User: The target is a DUF6457 domain-containing protein from Citricoccus.

Target sequence: MPENSTTDSHSTEPRAGEVAAGTRHSPQHHQQDIPGLAAWLDVVAGELGLPASVVLPDPVLDVARDVAHGVLRPGAPTSTYLIGVAVGLQLAGQERTAEEISGLVDRLSARVQDLALGYDPAGGEG

Starting minibinder: SSKSSSDDDDWDKQAEQAVKLLKPLIKADIKLLKENKNSDNADEIKETVAYALLFALAGFAEMGPADNGMEELAKLFKEAIKLIKS

This is the structural model for those sequences.
Amino acid sequence: MPENSTTDSHSTEPRAGEVAAGTRHSPQHHQQDIPGLAAWLDVVAGELGLPASVVLPDPVLDVARDVAHGVLRPGAPTSTYLIGVAVGLQLAGQERTAEEISGLVDRLSARVQDLALGYDPAGGEG
Amino acid sequence: SSKSSSDDDDWDKQAEQAVKLLKPLIKADIKLLKENKNSDNADEIKETVAYALLFALAGFAEMGPADNGMEELAKLFKEAIKLIKS
């Protein structure tokens, strides 16, 4: 019926993960909440000429959730975009093992998650 | 539904804001790819943009779709991918 924000898909609890106090009454916040995500990202990575080893939905989804909770939800995909830029700047033109790629992504993700945890944009605004 | 202190309306607006934030980044990527098509580092630029696009899509999937702007964003992603593959 409505072509946009139909309440049916949005009348449920927020899906950007745990805006609530971490109580998990919904499905898992891992790939299971986004069926087919890893398979879809594999297709996209192949189209982009990237190795399958960079399809790392778990750390990226964790970053997205922590940014959405600790900063603001619209910052989640831009934060993961920037992680991708940083990964590319370090890896482009070089061959790295899957372990080196995963380690880099984990370190960058952890740094962004640390920033999101301590972020306070409303430090005086209200 | 409405903004009766529920996050549902804010969620849709936040997803639309994420689209608004991503569009200029992807447009800048497209411009960068076009401008450097023949540069010595064209392949590095393609690969870097490829990583950025892949990770942005993964992070956007956590947010969920916006009511508005998704078609335009998808077109921008397709254009960037085409340039990366060319």

Reply: All structures and shifts in binding here are computed predictions, with no measurement to confirm them.

User: The first round changes the binder's Ala56 to Thr. The alanine rests against target Tyr81. What happens?

Reply: Computed binding goes down. The threonine only grazes target Pro77, Thr80 and Tyr81, and binder Leu21 loses target Pro74. A branched side chain may fit poorly here.

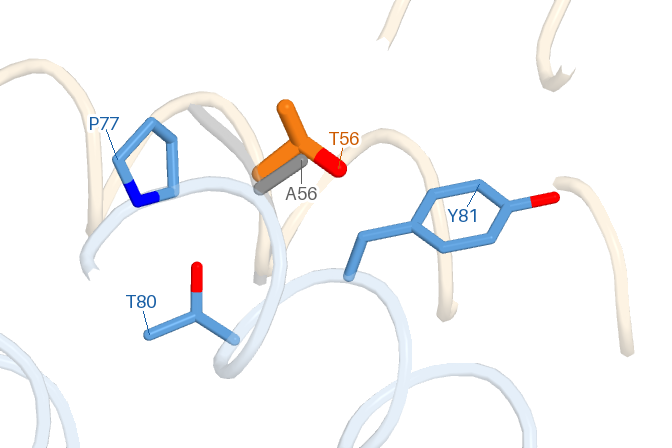
Ala56 to Thr beside target Pro77, Thr80 and Tyr81, with the old side chain gray, the new orange and target residues blue. The close-ups each come from a single predicted structure, whose polar contacts are dashed; the text goes by what most predictions agree on, which may be fewer bonds.

User: What about Ile26 to Lys, Ala52 to Gly and Phe55 to Ile? The first two touch target Tyr81, Ala52 also meets Val85, and Phe55 sits among target Val60, Thr80, Ile83, Gly84, Val87 and Val105.

Reply: Computed binding goes down sharply, and no reliable complex emerges. Removing a ring from a hydrophobic pocket could contribute, as could helix-loosening glycine, but the effects are inseparable.

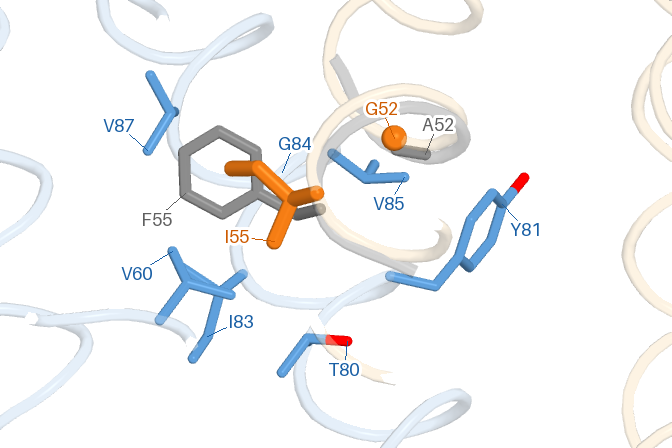
Phe55 to Ile and Ala52 to Gly, with target Val60, Tyr81, Gly84 and Val85.

User: And Phe60 to Met, where the ring lies against target Pro77?

Reply: Computed binding goes up, making this the incumbent. Methionine touches the same proline, so the contacts don't explain the gain; its flexibility may allow an easier fit.

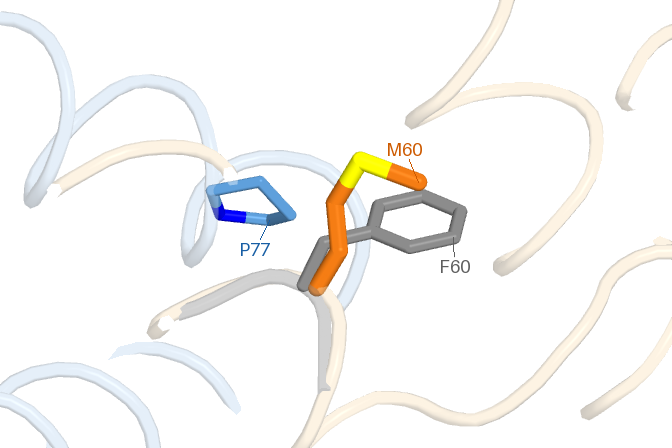
Phe60 to Met beside target Pro77.

User: Next come Glu44 to Gly, Leu54 to Val and Ala61 to Leu. Glu44 touches target Ala92, Ala61 meets target Leu37, and Leu54 nestles among target Leu41, Val44, Ala45, Leu50 and Val54.

Reply: There is a large drop in computed binding. The glycine has no lasting contact, and the valine loses target Val44 and Val54 while finding Val55. Leu61 adds contacts, including target Ala38 and Leu41, but these may not offset a less filled hydrophobic patch.

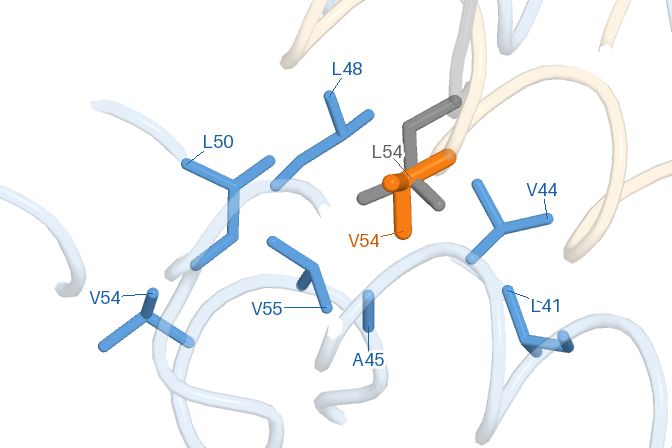
Leu54 to Val among target Leu41, Val44, Ala45 and Leu50.

User: How about Ala18 to Lys, Glu47 to Phe and Ile84 to Val? Ala18 touches target Pro74 and Pro77, Glu47 meets target Ala92 and hydrogen-bonds to Gly93's backbone, and Ile84 contacts target Leu48.

Reply: Computed binding goes down. Lys18 loses target Pro74, the valine keeps Leu48, and Phe47 trades the hydrogen bond for contact with target Leu91. Binder Thr48 also loses its bond to target Gly88, so weaker polar anchoring is one possible cause.

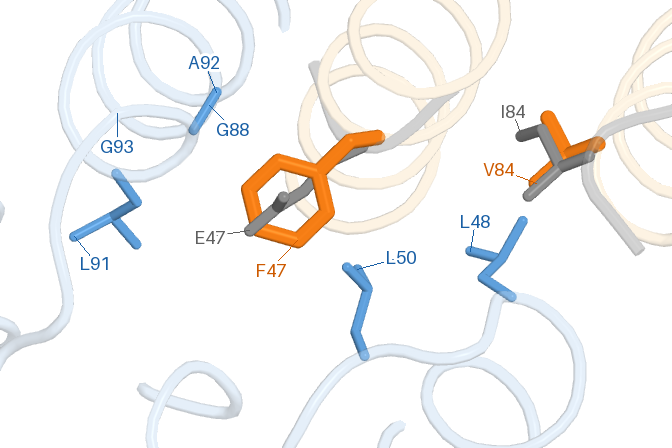
Glu47 to Phe and Ile84 to Val, with target Leu48, Leu91, Ala92 and Gly93.

User: Now Phe55 to Tyr, Leu57 to Trp and Gly59 to Tyr. Phe55 occupies its pocket, Leu57 touches target Val44, and Gly59 skims target Ala64, Pro77 and Thr80.

Reply: Down goes computed binding, by a wide margin. Tyr55 hydrogen-bonds to target Val54's backbone and Tyr59 meets target Ala64 and Pro77, but Trp57 only brushes target Trp40. Binder positions 58, 61 and 62 lose contacts, suggesting too much bulk along this helix.

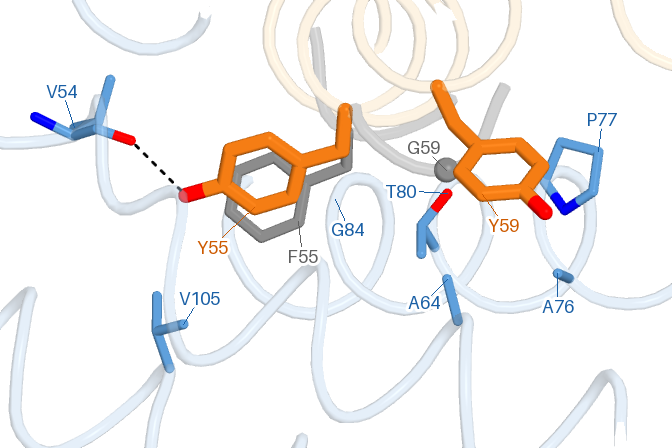
Phe55 to Tyr and Gly59 to Tyr, with target Val54, Ala64, Pro77 and Thr80.

User: What of Ala50 to Val, Leu54 to Gln and Ala56 to Arg? Ala50 touches target Leu48 and Leu50, Leu54 fills its hydrophobic patch, and Ala56 faces target Tyr81.

Reply: Computed binding goes down steeply, with no dependable placement of the binder. Burying polar glutamine or long, charged arginine is plausibly costly, though neither is tested alone.

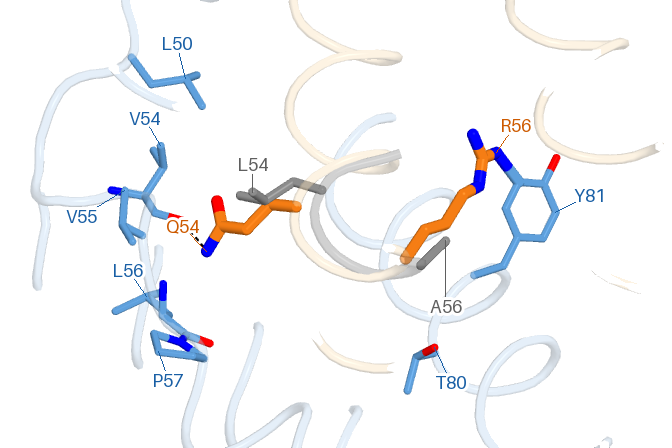
Leu54 to Gln and Ala56 to Arg, with target Leu50, Val54, Thr80 and Tyr81.

User: And Phe55 to His alone, in the pocket around target Val60 and Val105?

Reply: Computed binding holds about level, and the incumbent stays. Histidine loses target Ile83 and Val87 but keeps Val60, Gly84, Val105 and the backbone hydrogen bond to Thr80. A smaller flat ring apparently suffices.

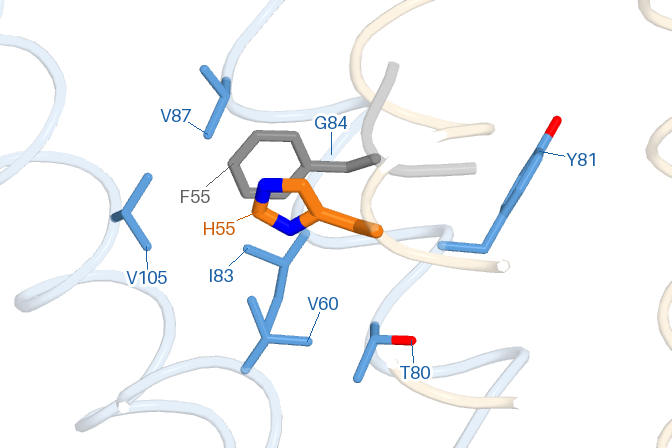
Phe55 to His among target Val60, Thr80, Gly84 and Val105.

User: Ile26 touches target Tyr81. What does Ile26 to Val do?

Reply: It leaves computed binding essentially unchanged and isn't kept. Valine no longer reliably reaches the tyrosine, so that contact seems dispensable.

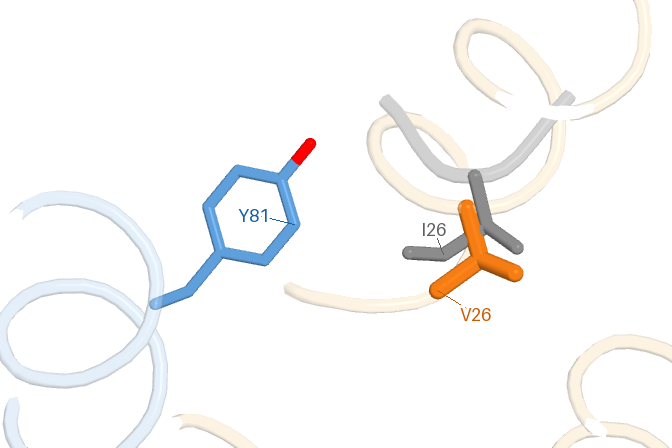
Ile26 to Val beside target Tyr81.

User: What about Ala52 to Phe, against target Tyr81 and Val85?

Reply: Computed binding goes down. The ring keeps both partners and adds target Gly84, but binder Thr48 loses target Val85 and its hydrogen bond to Gly88, while binder Tyr51 loses Gly84. The extra bulk probably pushes its neighbors off the target helix.

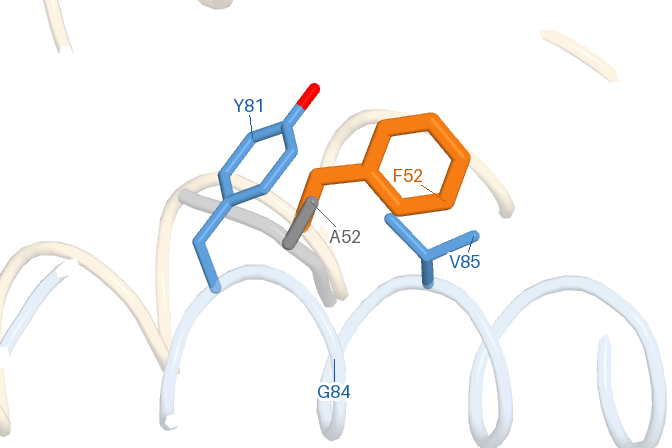
Ala52 to Phe with target Tyr81, Gly84 and Val85.

User: Next is Trp11 to Asp. In the incumbent, the tryptophan has no consistent target contact.

Reply: Computed binding hardly moves, so Trp11 stays. The aspartate forms a salt bridge with target Arg73, but competition from water may limit its value.

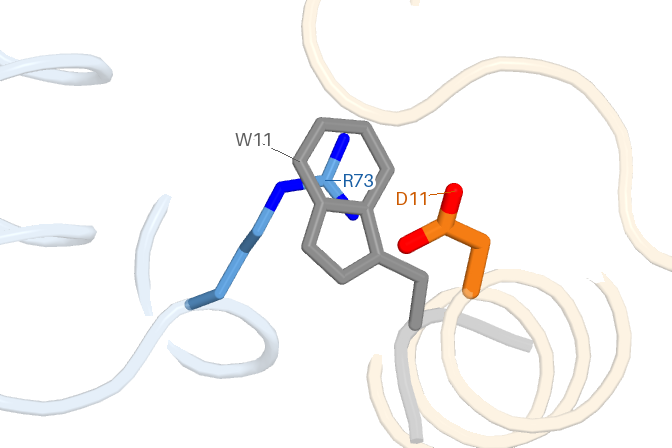
Trp11 to Asp beside target Arg73.

User: Then Gln14 to Trp, Glu47 to Leu and Ala52 to Thr? Gln14 touches target Arg73 and Pro74, Glu47 holds target Ala92 and Gly93, and Ala52 faces target Tyr81 and Val85.

Reply: Computed binding goes down heavily. Trp14 and Thr52 keep their partners, while Leu47 loses both and merely skims target Leu50. The missing hydrogen bond and crowding at position 52 are both candidates.

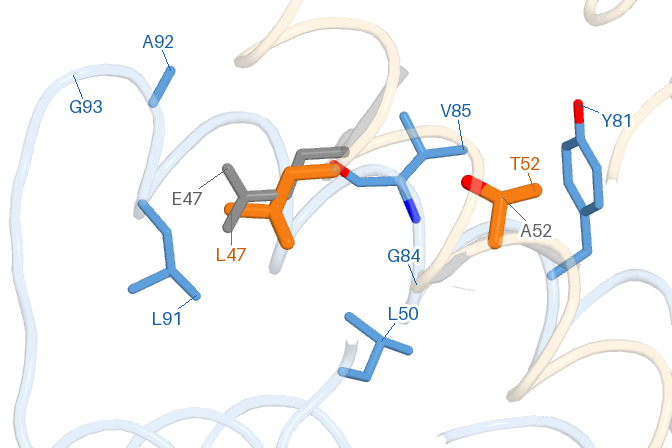
Ala52 to Thr and Glu47 to Leu, with target Tyr81, Val85, Ala92 and Gly93.

User: How does Met63 to Leu fare, against target Arg73 and Pro77?

Reply: Computed binding is much the same, and Met63 remains. Leucine makes the same contacts, so either hydrophobic side chain seems adequate.

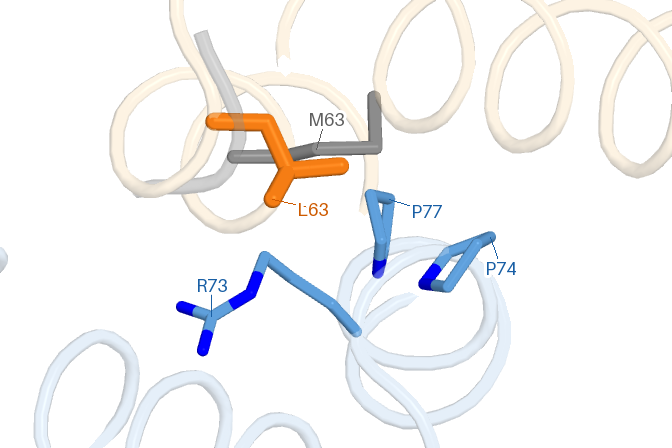
Met63 to Leu with target Arg73, Pro74 and Pro77.

User: Now Leu54 to Pro, Glu62 to Asp and Met63 to Asp. Leu54 covers the patch around target Leu41, Glu62 touches target Ala64 and Arg65, and Met63 meets target Arg73 and Pro77.

Reply: The result is a steep fall in computed binding. Proline retains only target Leu50, and both aspartates lose their partners. Proline probably also distorts the binder's second helix, which carries much of the interface.

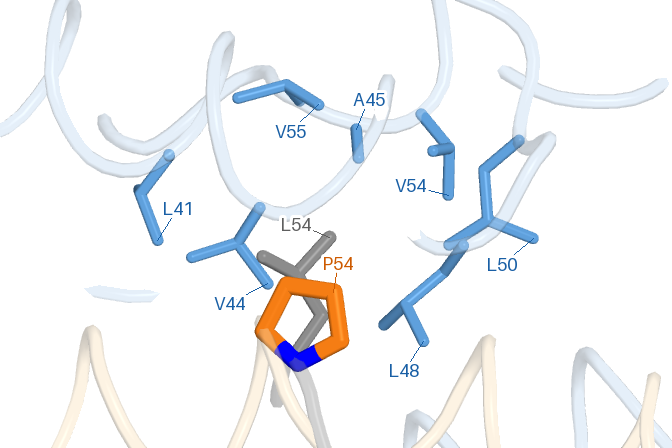
Leu54 to Pro among target Leu41, Val44, Ala45 and Leu50.

User: What about Phe55 to Met, in the pocket lined by target Val60, Ile83, Val87 and Val105?

Reply: Computed binding goes down. Methionine touches the same residues histidine does, so contacts alone don't explain the difference. The pocket may prefer a rigid, flat ring.

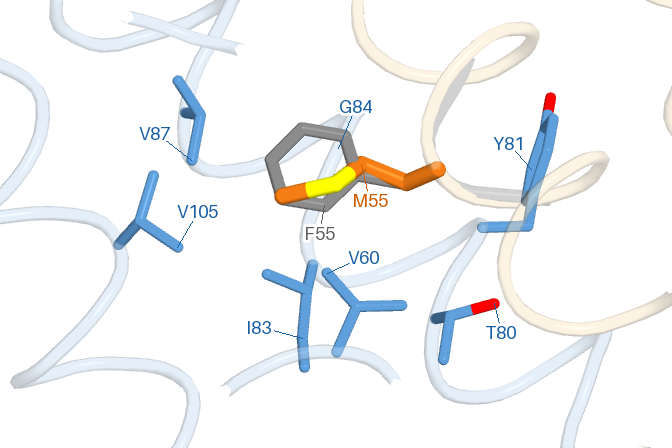
Phe55 to Met with target Val60, Ile83, Val87 and Val105.

User: And Tyr51 to Val? The tyrosine spans target Leu50, Val54, Gly84, Val87, Gly88 and Leu91.

Reply: Computed binding stays roughly where it is, as does the incumbent. Valine gives up target Val54 and Leu91 but keeps the rest, suggesting that the nearer contacts matter most.

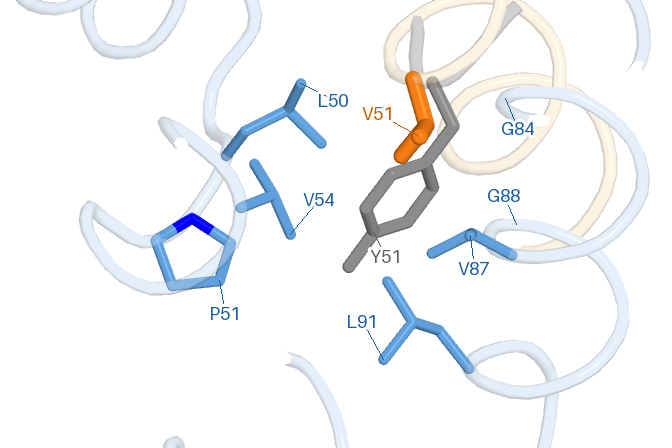
Tyr51 to Val with target Leu50, Gly84, Val87 and Gly88.

User: Next are Gln14 to Asp, Phe55 to Tyr and Ala58 to Ile. Gln14 touches target Arg73 and Pro74, Phe55 sits in its pocket, and Ala58 meets target Leu41 and Val60.

Reply: Computed binding goes up, and all three join Met60 in the incumbent. Asp14 forms a salt bridge with target Arg73, Tyr55 hydrogen-bonds to target Val54's backbone, and Ile58 additionally reaches target Pro57 and Leu61. Binder Gly59 gains a backbone bond to target Thr80. Any of these could help. Tyr55's presence suggests that its earlier companions, Trp57 and Tyr59, account for that round's drop.

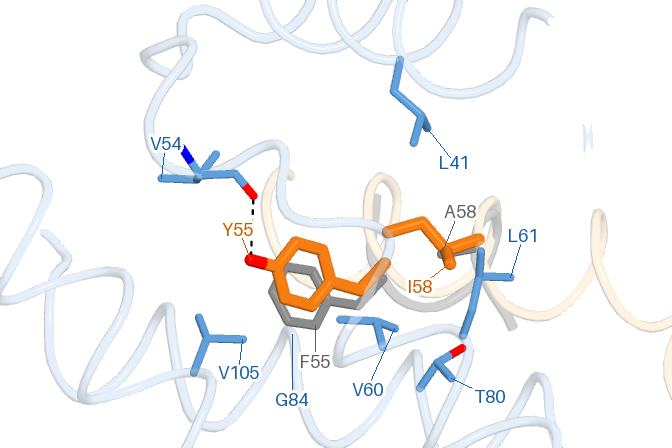
Phe55 to Tyr and Ala58 to Ile, with target Leu41, Val54, Val60 and Leu61.

User: What about Ala18 to Met, Leu54 to Ala and Ile84 to Tyr? Ala18 touches target Pro74 and Pro77, Leu54 covers target Leu41, Val44, Ala45 and Leu50, and Ile84 meets target Leu48.

Reply: Computed binding goes down. Met18 keeps both prolines and Tyr84 adds a hydrogen bond to target Leu48's backbone, but Ala54 scarcely reaches the target. The vacated hydrophobic patch is a likely cost.

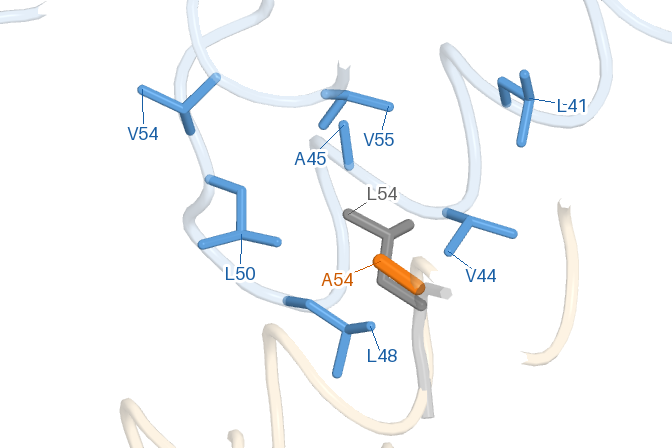
Leu54 to Ala with target Leu41, Val44, Ala45 and Leu50.

User: And Asp14 to Met, Leu21 to Tyr and Tyr51 to Trp? Asp14 pairs with target Arg73, it and Leu21 touch target Pro74, and Tyr51 lies over target Gly84 and Gly88.

Reply: Computed binding goes down substantially. Met14 loses the salt bridge and Pro74, Tyr21 keeps Pro74, and Trp51 adds target Ile101. Lost charge pairing or oversized rings could be responsible.

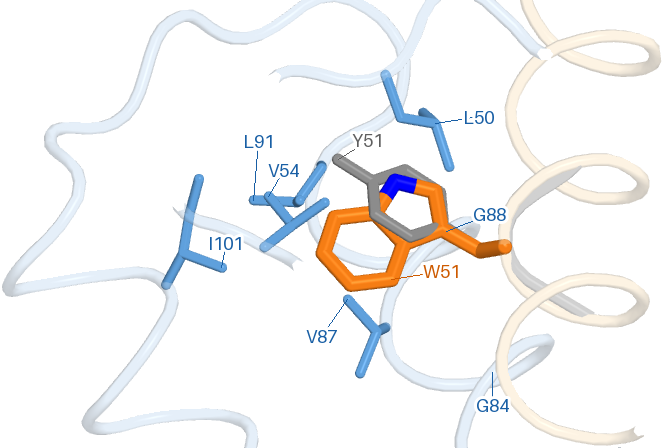
Tyr51 to Trp with target Gly84, Gly88, Leu91 and Ile101.

User: Which design comes out best, and what does this target want?

Reply: The best carries Gln14 to Asp, Phe55 to Tyr, Ala58 to Ile and Phe60 to Met. Its predicted binding exceeds the starting design's, and its interface is modelled with confidence.

Final sequence: SSKSSSDDDDWDKDAEQAVKLLKPLIKADIKLLKENKNSDNADEIKETVAYALLYALIGMAEMGPADNGMEELAKLFKEAIKLIKS

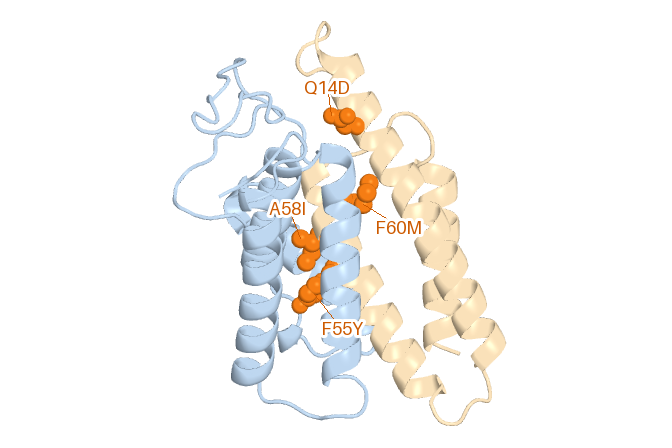
The final complex, with the target pale blue, the binder pale orange and side chains differing from the start as orange spheres.

The predictions favor a closely fitted, largely hydrophobic second helix on the binder. They favor an aromatic ring at binder position 55, methionine over phenylalanine at 60, and small alanines at 52 and 56 against target Tyr81. Leucine appears to suit position 54, and glutamate position 47, though their replacements all come with other substitutions. Ile58 near target Val60, Tyr55's hydrogen bond and Asp14 opposite target Arg73 are favored as a set. Binder positions 11, 26, 51 and 63 each tolerate an alternative.

The predictions discourage enlarging binder positions 52 and 56 and, less certainly, putting large rings at 57 and 59 or short, polar or helix-breaking residues at 54. Extra contacts do not reliably improve computed binding, especially when neighbors lose theirs.